# Mutating a minibinder against tRNA pseudouridine synthase C

The target is tRNA pseudouridine synthase C from Gammaproteobacteria.

Target sequence: MNNKEATTDREPDSSVSALPQSVVIYQDEDILVVNKPCDWLVHRSAIDRHETRFLIQALKQLTDLTVFPVHRLDKPTSGAMVFALNKPALINLSHQFEENQVAKTYHAIVRGHAPNNLHIDYPLKEKAVFKSQNTDKLKTQSAITDLTRLESYEIPVTVDRYPQSRYSLVELKPSTGRRHQLRRHMKHIAHPIIGDTSYGKTSHNNYFRNELACRRLLLHANQLSFTHPTTAEPLQFSANYDRSFAEVMKELTRLSNTEEHSSDGSTQ

Starting binder sequence: MDIEEIFRLMERLEENREAAMEILKGMGDKEREELLQEAYDSGDDEFFDVVVQLVVEVFEEEDGDEEEEED

Predicted starting complex, target first:
């Protein structure tokens, strides 16, 4: 979608939201590592040309530097991201991502009790970008995700047709980087990520929004590991949960430990 | 040249990699930086990936040419 036609002036706009310094995990002369907030990268609507949350613009304002993107997280996904601050870093990091040399660990809250461990090897379709490309060769691409269940939840709440509702906290390690891969893989195994408006389940998303005050996609890029583009030092960065993700985890734990749900089996 | 107009042209040329490369090679570095930002902000992951790959390829070609010229 191309929405960049809205304004002819490029001066600083009071509608561009600022980011606090606390989003910066690490910065040196070559790289900037941040904890991306959820729901940044707001696309202009066809009707409304006012936008306030442009991640790269906000990072340029925060650092007063040229900031090159090298990879994306989905707009609603939070967590660790790296940016290049110069051309050599951009070139090096881009090759690391292309050659699958960047290790990524995500945490997600999903519907149901996920398997303890699962190797998901399920190819995903990608769309061709150029018409000159052979579309038959671009129909399906390898996509691999390793899942580990970190926590299980069973709460005494009827969200769907069942008297209790089940959820899991999972660790997800993609070995490939296909579009929406984790979200599509979790749907494929029937454990959709909570808050996912594209692949998720509306009734469960509504419960979290209405009763747990959580509107976000519960997918977080928890760790990012790569080689420093200049020094060749191996680096690892962790991104803390935001408040809403952390509060949901706390509340799910509390609800799972409520003794009434286990002792109140209906005699009817 | 208006960066928004360049972005629109690049979208129409995303179907032809060679034409996209010619456009990128004719840009200055500031215009390339702005294009990367526009591609990121567009929300089109596939388009963003292509733009990054093409910009990196141009930068690599210019690095090699600079080394040869310095001799």
């Amino acid at each position: 979608m191309n929405n960049k036609e809205a304004t002819t002036d490029r001066e600083p706009d009071s509608s561009v939201s600022a980011l606090p310094q606390s989003v910066v995990i690490y910065q040196d002369e070559d790289i900037l590592v941040v904890n991306k907030p959820c729901d940044w990268l707001v696309h202009r609507s066809a009707i409304d040309r006012h936008e306030t949350r442009f991640l790269i613009q906000a990072l340029k304002q925060l650092t007063d530097l040229t900031v090159f993107p090298v990879h994306r997280l989905d707009k609603p996904t939070s967590g660790a991201m790296v940016f290049a601050l110069n051309k050599p870093a951009l070139i090096n990091l881009s090759h690391q991502f292309e050659e699958n040399q960047v290790a990524k660990t995500y945490h997600a809250i999903v519907r149901g009790h996920a398997p303890n461990n699962l190797h998901i090897d399920y190819p995903l379709k990608e769309k061709a970008v150029f018409k000159s490309q052979n579309t038959d060769k671009l129909k399906t691409q390898s996509a691999i995700t390793d899942l580990t269940r970190l926590e299980s939840y069973e709460i005494p709440v009827t969200v769907d047709r069942y008297p209790q509702s089940r959820y899991s906290l999972v660790e997800l390690k993609p070995s490939t980087g296909r579009r929406h891969q984790l979200r599509r893989h979790m749907k494929h195994i029937a454990h959709p990520i909570i808050g996912d408006t594209s692949y998720g389940k509306t009734s469960h998303n509504n419960y979290f929004r209405n009763e747990l005050a959580c509107r976000r996609l519960l997918l977080h890029a928890n760790q990012l590991s790569f080689t420093h583009p200049t020094t060749a030092e191996p680096l690892q960065f962790s991104a803390n949960y935001d408040r809403s993700f952390a509060e949901v985890m706390k509340e799910l734990t509390r609800l799972s430990n409520t003794e009434e749900h286990s002792s109140d089996g209906s005699t009817q | 040249m208006d960066i928004e107009e360049i972005f629109r042209l690049m979208e129409r040329l995303e179907e032809n990699r060679e034409a996209a490369m010619e456009i990128l090679k004719g840009m200055g570095d500031k215009e390339r930086e702005e294009l990367l930002q526009e591609a990121y902000d567009s929300g089109d992951d596939e388009f963003f990936d292509v733009v990054v790959q093409l910009v990196v390829e141009v930068f690599e070609e210019e690095d090699g040419d600079e080394e040869e010229e310095e001799d």

All structures and binding outcomes described here were computed, and none was measured in an experiment.

## 1. R17L and E38P

The mutant carrying R17L and E38P was expected to be a much weaker binder than the starting design. Arg17, in the binder's second helix, had rested against the target's Phe130, while Glu38, in the third, had no lasting contact. The mutant could not be placed reliably on the target. Proline lacks a backbone NH and may have distorted the helix, but its effect could not be separated from the loss of arginine.

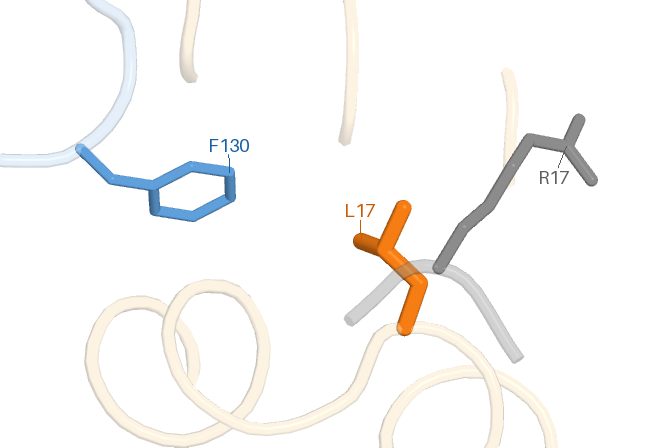
R17L beside target Phe130, with the old side chain in gray, the new one in orange and target residues in blue. The close-ups each come from a single predicted structure, whose polar contacts are dashed; the discussion ignores those that don't recur across predictions.

## 2. F48M

F48M was disfavored by the calculation. Phe48, in the binder's fourth helix, had lain along target Pro69, Val70, His71 and Arg72, and with methionine the binding position became uncertain. Both side chains are hydrophobic, so this loop may prefer a flat, rigid ring to a flexible chain.

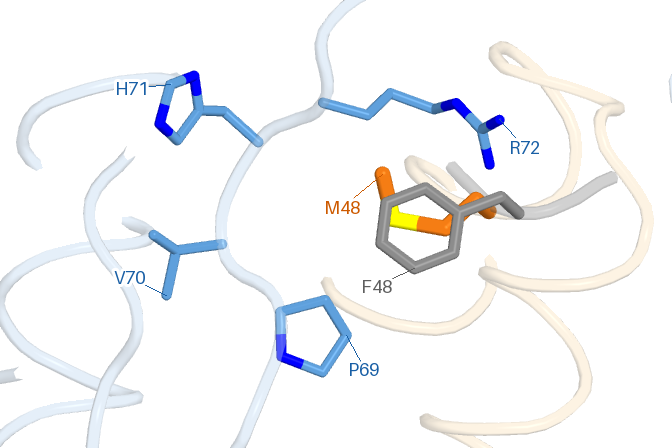
F48M with target Pro69, Val70, His71 and Arg72.

## 3. D29W

With D29W, the binder underperformed in silico and gave no trustworthy complex. Asp29, in its third helix, had formed a salt bridge with target Lys87. Tryptophan is bulky and uncharged, and losing that pairing was a plausible cause.

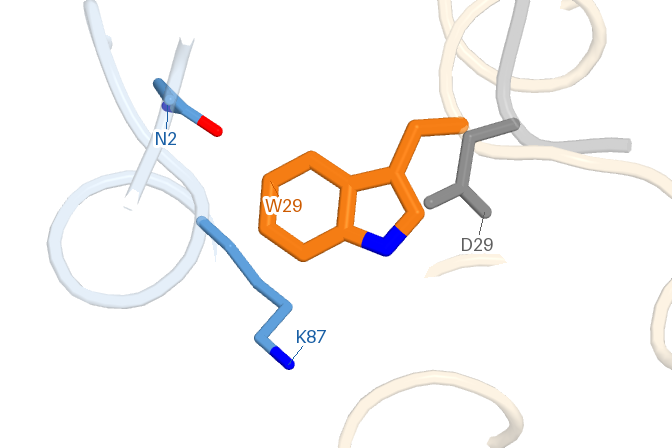
D29W with target Asn2 and Lys87.

## 4. E15D and E33M

Combining E15D with E33M gave a mutant expected to be a weaker binder. In the binder's first helix, Glu15 had made a backbone-to-backbone hydrogen bond with target Ser132. In the third, Glu33 had leaned on target Thr66 and Phe68. Aspartate is shorter than glutamate and less suited to helices, and methionine removes a charge. With no dependable model of the complex, neither mutation could be singled out.

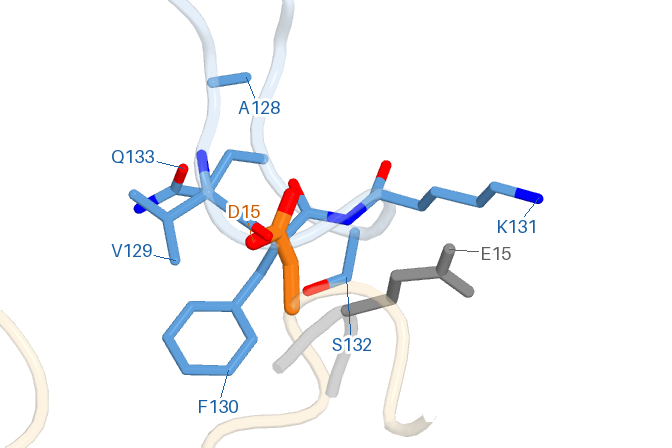
E15D, overlaid on the earlier design's pose, near target Phe130, Lys131 and Ser132.

## 5. N16M

The calculation disfavored N16M. Asn16, in the loop between the binder's first two helices, had only grazed target Phe130, yet the mutant's placement was unreliable. So slight a contact did not explain the result. Asparagine can adopt backbone angles that most residues find costly, so it may have helped shape the turn.

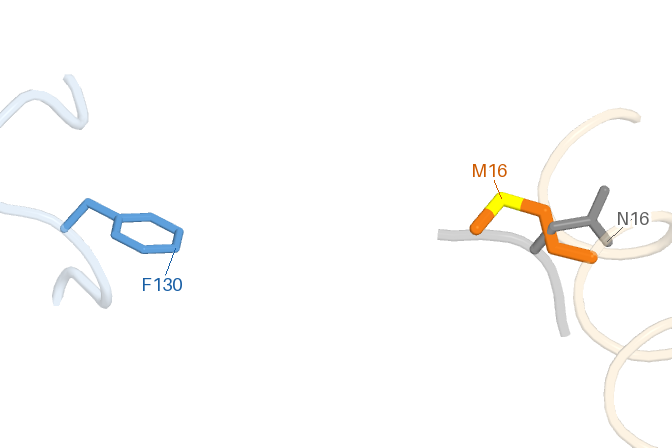
N16M next to target Phe130.

## 6. V52Y and V56W

Together, V52Y and V56W underperformed by a wide margin in silico. Both sites lie in the binder's fourth helix, where Val52 had brushed target Pro69 and Ser94, and Val56 had sat against target Leu90 and Ile91. No convincing binding arrangement emerged. The aromatic rings probably crowded a space that had accommodated valines, though either might have been mainly responsible.

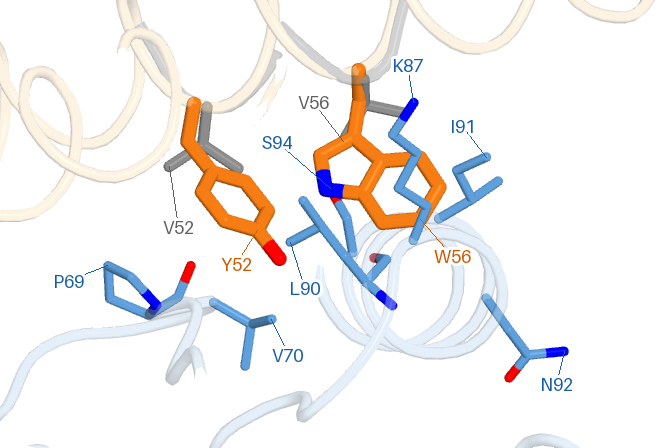
V52Y and V56W, overlaid on the earlier design's pose, near target Pro69, Leu90, Ile91 and Ser94.

## 7. E4Q

The E4Q mutant was expected to be a weaker binder. Glu4, early in the binder's first helix, had no persistent contact with the target, yet replacing its carboxylate with a neutral amide left the complex poorly defined. The contacts offered no explanation.

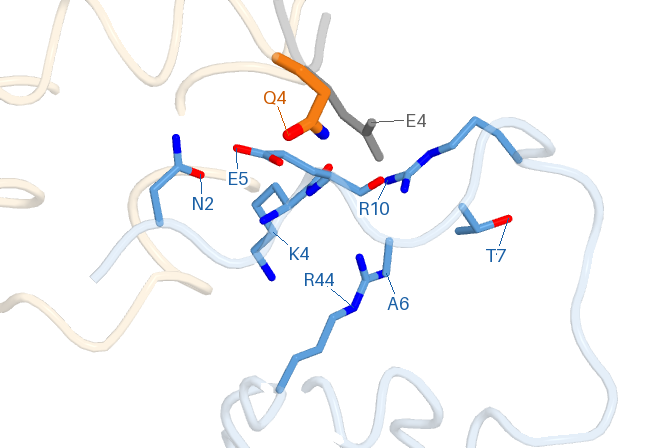
E4Q, overlaid on the earlier design's pose, with target residues including Lys4, Arg10 and Arg44.

## 8. E60K

E60K underperformed in silico, so the starting design remained the running best. Glu60, in the binder's fourth helix, had touched target Ile91 and His95 and hydrogen-bonded to the histidine. The mutant could not be docked with any certainty. A lysine side chain cannot accept a hydrogen bond as glutamate does, which may have made it a poor partner for His95.

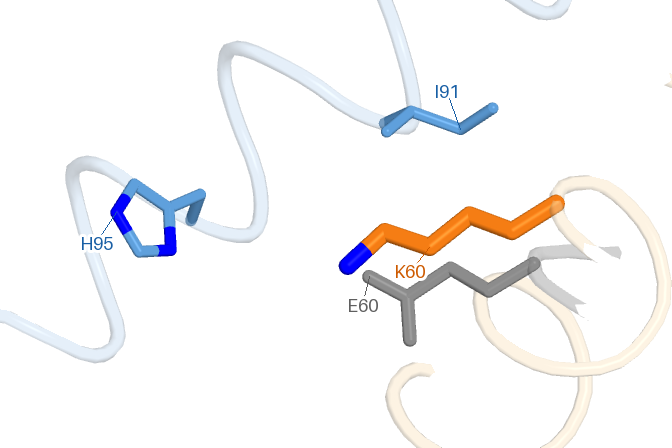
E60K with target Ile91 and His95.

## 9. E14Y

E14Y was strongly favored by the calculation and became the running best. Glu14, in the binder's first helix, had only skimmed target Val129 and Phe130. Tyr14 lay against target Lys131 and formed a backbone-to-backbone hydrogen bond with it. Elsewhere, binder Phe47 gained contact with target Val129, and binder Glu46 was no longer close to the like charge of target Glu126. Since the new bond used only backbone atoms, the ring probably helped indirectly, by resting on the lysine and seating the helix.

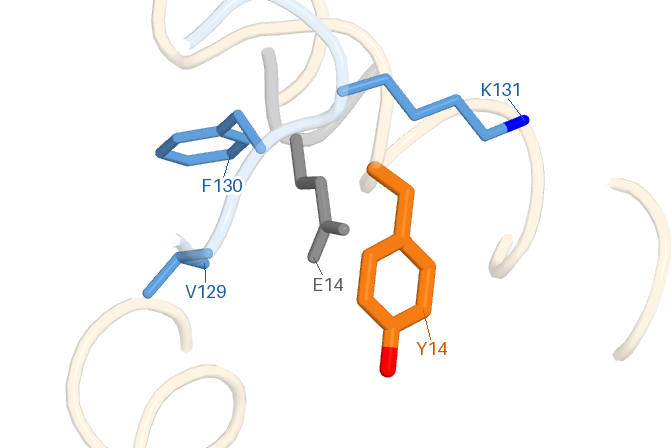
E14Y with target Val129, Phe130 and Lys131.

## 10. E11N

Added to the Tyr14 design, E11N left predicted binding about the same and was not kept. At this position in the binder's first helix, glutamate and asparagine alike made only glancing contact with target Lys131. The negative charge apparently contributed little in this arrangement.

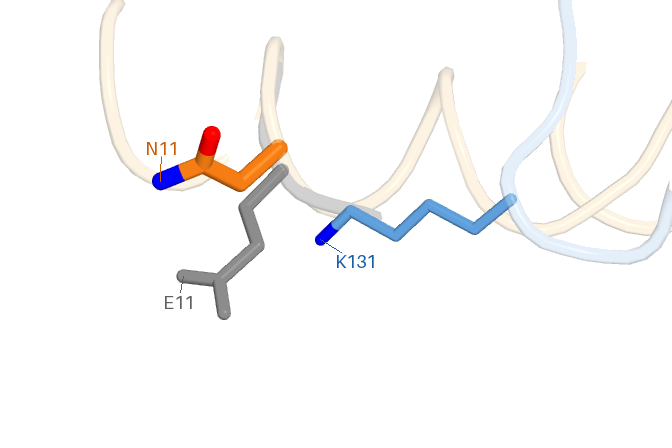
E11N beside target Lys131.

## 11. Y40F and E69G

The mutant with Y40F and E69G outperformed the running best in silico, and both mutations were carried forward. Tyr40, in the binder's third helix, had sat among target Leu41, Ile56, Pro69 and Arg72. Phe40 kept these neighbors, added Leu55, Met81 and Phe83, and made a backbone hydrogen bond to Arg72, although tyrosine had shown that bond and the Met81 contact in the starting design. Binder position 69 had no regular target contact as either glutamate or glycine.

Binder Glu38 also gained a salt bridge, and Asp41 a backbone hydrogen bond, with target Arg44. Binder Glu46 lost a salt bridge to target Arg179, and Glu60 lost its packing against target His95. Removing a hydroxyl plausibly suited the largely hydrophobic pocket, but Y40F was never tested alone.

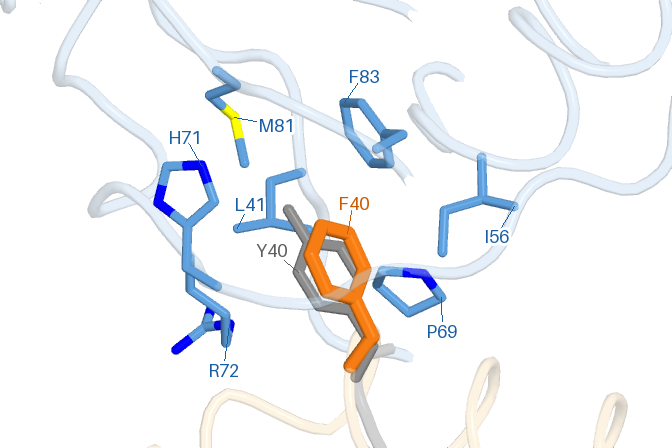
Y40F among target Leu41, Ile56, Pro69, Arg72, Met81 and Phe83.

## 12. E11A and E33R

Pairing E11A with E33R gave a mutant expected to be a far weaker binder. In the running best, binder Glu11 had come to form a salt bridge with target Lys131, which alanine could not maintain. Binder Arg33 kept glutamate's contact with target Phe68 and added Thr66. Binder Gln37 and Asp41 lost their hydrogen bonds to target Lys60 and Arg44, respectively. The broken salt bridge or a positive charge near Lys60 could each have contributed.

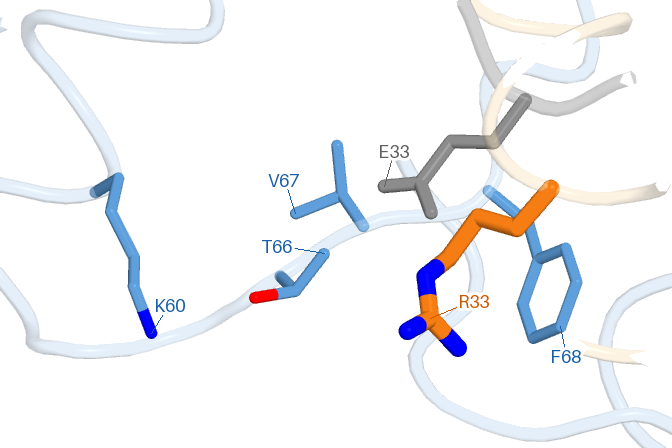
E33R with target Lys60, Thr66 and Phe68.

## 13. Y14R

Y14R was favored by the calculation and became the running best. Like tyrosine, binder Arg14 lay against target Lys131 and kept the backbone hydrogen bond with it, while binder Asp41 lost its backbone bond to target Arg44. These contacts did not account for the improvement. Since both tyrosine and arginine beat glutamate beside a lysine, simple charge pairing seemed unimportant here, and a long side chain able to lie along Lys131 may have mattered more.

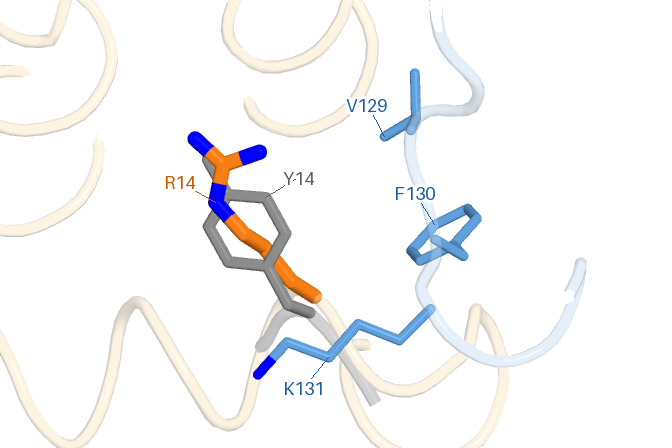
Y14R with target Val129, Phe130 and Lys131.

## 14. E33Q and E34Q

With E33Q and E34Q, the binder performed about as well in silico as the running best, which was retained. In the binder's third helix, Gln33 met target Phe68 just as glutamate had, and position 34 still had no stable target contact. Binder Glu46 gained contact with target Lys127, including a hydrogen bond to its backbone, without a net benefit. Neither negative charge appeared essential when replaced by an amide of similar size.

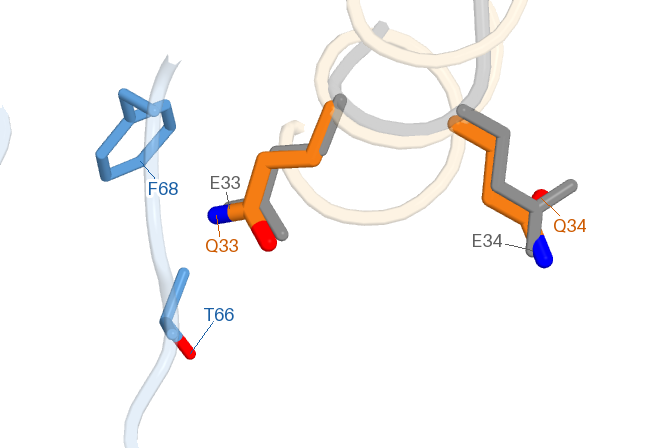
E33Q and E34Q with target Thr66 and Phe68.

## 15. F40K and Q53K

The calculation heavily disfavored the combination of F40K and Q53K. Binder Lys40 touched target Ile56, Pro69 and Phe83, but lost the ring's contacts with Leu41, Leu55, Arg72 and Met81, along with the backbone hydrogen bond to Arg72. Lys53, in the binder's fourth helix, met target Glu98 as glutamine had.

Salt bridges appeared between binder Glu33 and target Lys60 and between binder Asp44 and target Lys127, while binder Gln37 lost its hydrogen bond to Lys60. Putting a charge into a hydrophobic pocket was the likeliest cause of the decline, though the mutations were not separated.

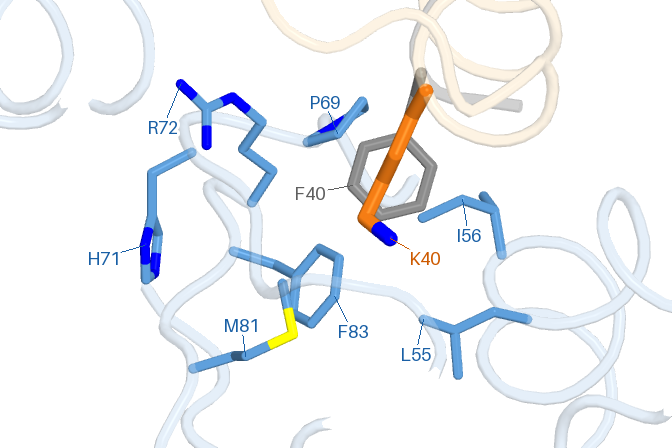
F40K among target Leu55, Ile56, Pro69, Arg72, Met81 and Phe83.

## 16. V52L

V52L was neither favored nor disfavored by the calculation, and valine stayed. Binder Val52 had lightly touched target Pro69 and Ser94, whereas leucine made fuller contact with Val70 and Ser94. Binder Phe48, however, lost Val70, while binder Asp45 and Glu46 gained packing against target Arg72 and Lys127, respectively. The larger side chain seemed to redistribute contacts without improving the overall fit.

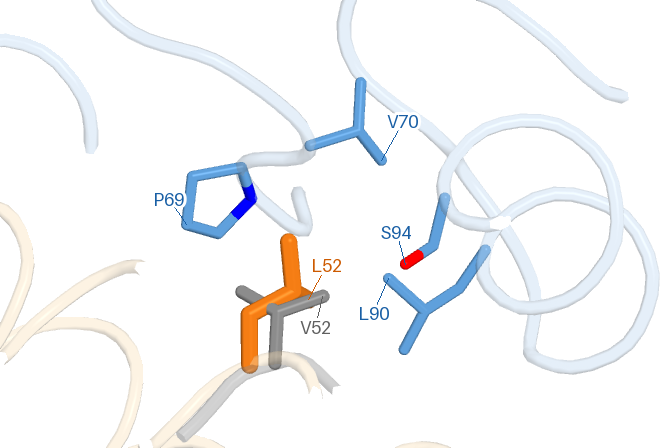
V52L with target Pro69, Val70, Leu90 and Ser94.

## 17. N16F and E60S

The mutant bearing N16F and E60S greatly underperformed in silico. Binder Phe16 lost asparagine's faint contacts with target Phe130 and Ser132. Binder Ser60 scarcely reached target Ile91 and lacked the hydrogen bond to His95, probably because it was too short.

The binder's first helix also lost its hold on target Lys131, as the salt bridges from Glu11 and Glu15 and the backbone bond from Arg14 disappeared. Added contacts with target Thr66, Phe68 and Leu90 did not compensate. Both positions had resisted substitution earlier, so either mutation may have contributed.

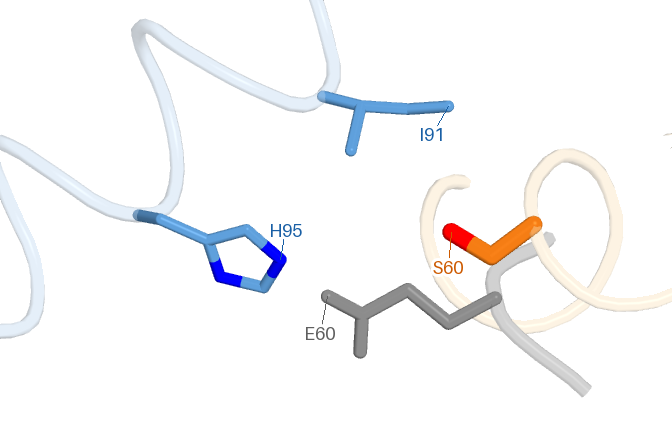
E60S with target Ile91 and His95.

## 18. V56Q

With V56Q, the design was expected to be a weaker binder, and the mutation was dropped. Binder Val56 had rested on target Ile91. Glutamine kept that contact, reached Ser94 and His95, and hydrogen-bonded to the histidine. Binder Glu33 also gained a salt bridge with target Lys60, and binder Phe59 a contact with target Phe68. The extra contacts did not explain the outcome, but partly burying a polar amide beside Ile91 may have cost more than they returned.

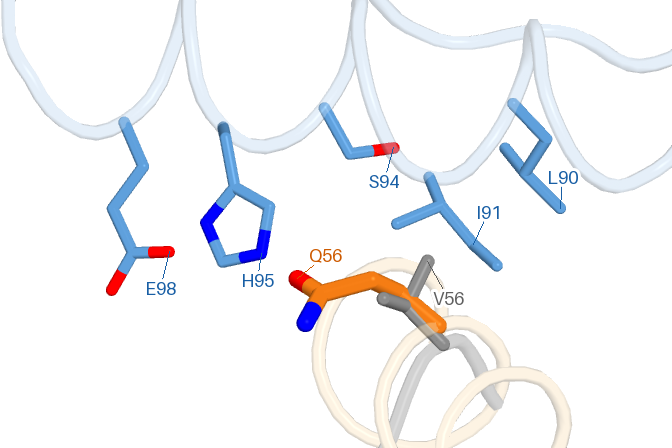
V56Q with target Leu90, Ile91, Ser94, His95 and Glu98.

## The final design and what the target wants

The best design was the mutant from section 13, which differed from the start by E14R, Y40F and E69G. It was expected to be a much stronger binder, and its interface was predicted with confidence.

Final binder sequence: MDIEEIFRLMERLRENREAAMEILKGMGDKEREELLQEAFDSGDDEFFDVVVQLVVEVFEEEDGDEEEGED

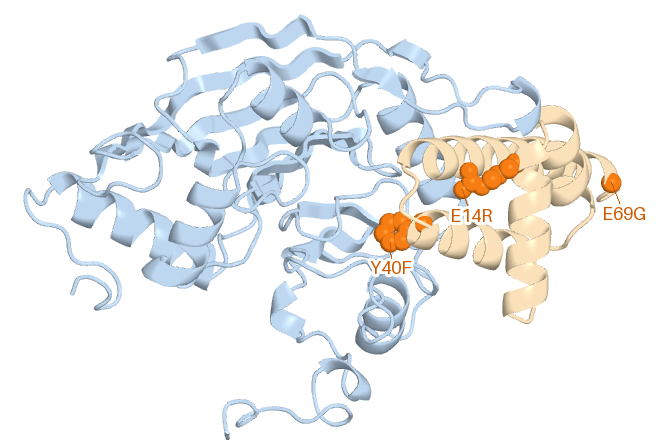
The final complex, with the target in pale blue, the binder in pale orange and the side chains that differ from the start as orange spheres.

The predictions favored a hydrophobic center built on two binder rings: Phe40 in the pocket lined by target Leu41, Leu55, Ile56, Pro69 and Met81, and Phe48 along the target loop from Pro69 to Arg72. Beside them, they favored a compact, nonpolar Val56 against target Ile91. Binder Phe47 and Val50 covered target Val129, and Phe59 lay against target Leu90 and Ile91, though these three were never varied.

Around that center, the predictions favored arginine, or failing that tyrosine, at binder position 14 alongside target Lys131, with Asn16 kept in the adjoining turn. They also favored keeping binder Asp29 opposite target Lys87 and Glu60 opposite target His95. The mutants that lost these acids, or the salt bridge from Glu11 to Lys131, all fared worse.

The calculations argued against methionine at binder position 48, glutamine at 56 and removal of the charge at 4. On the less direct evidence of paired mutations, they also argued against lysine at 40, arginine at 33, proline at 38 and large aromatics at both 52 and 56. Leucine at 52 and glutamines at 33 and 34 were tolerated. Overall, the predictions favored side chains whose size and polarity matched their surroundings, and extra contacts alone did not ensure a better design.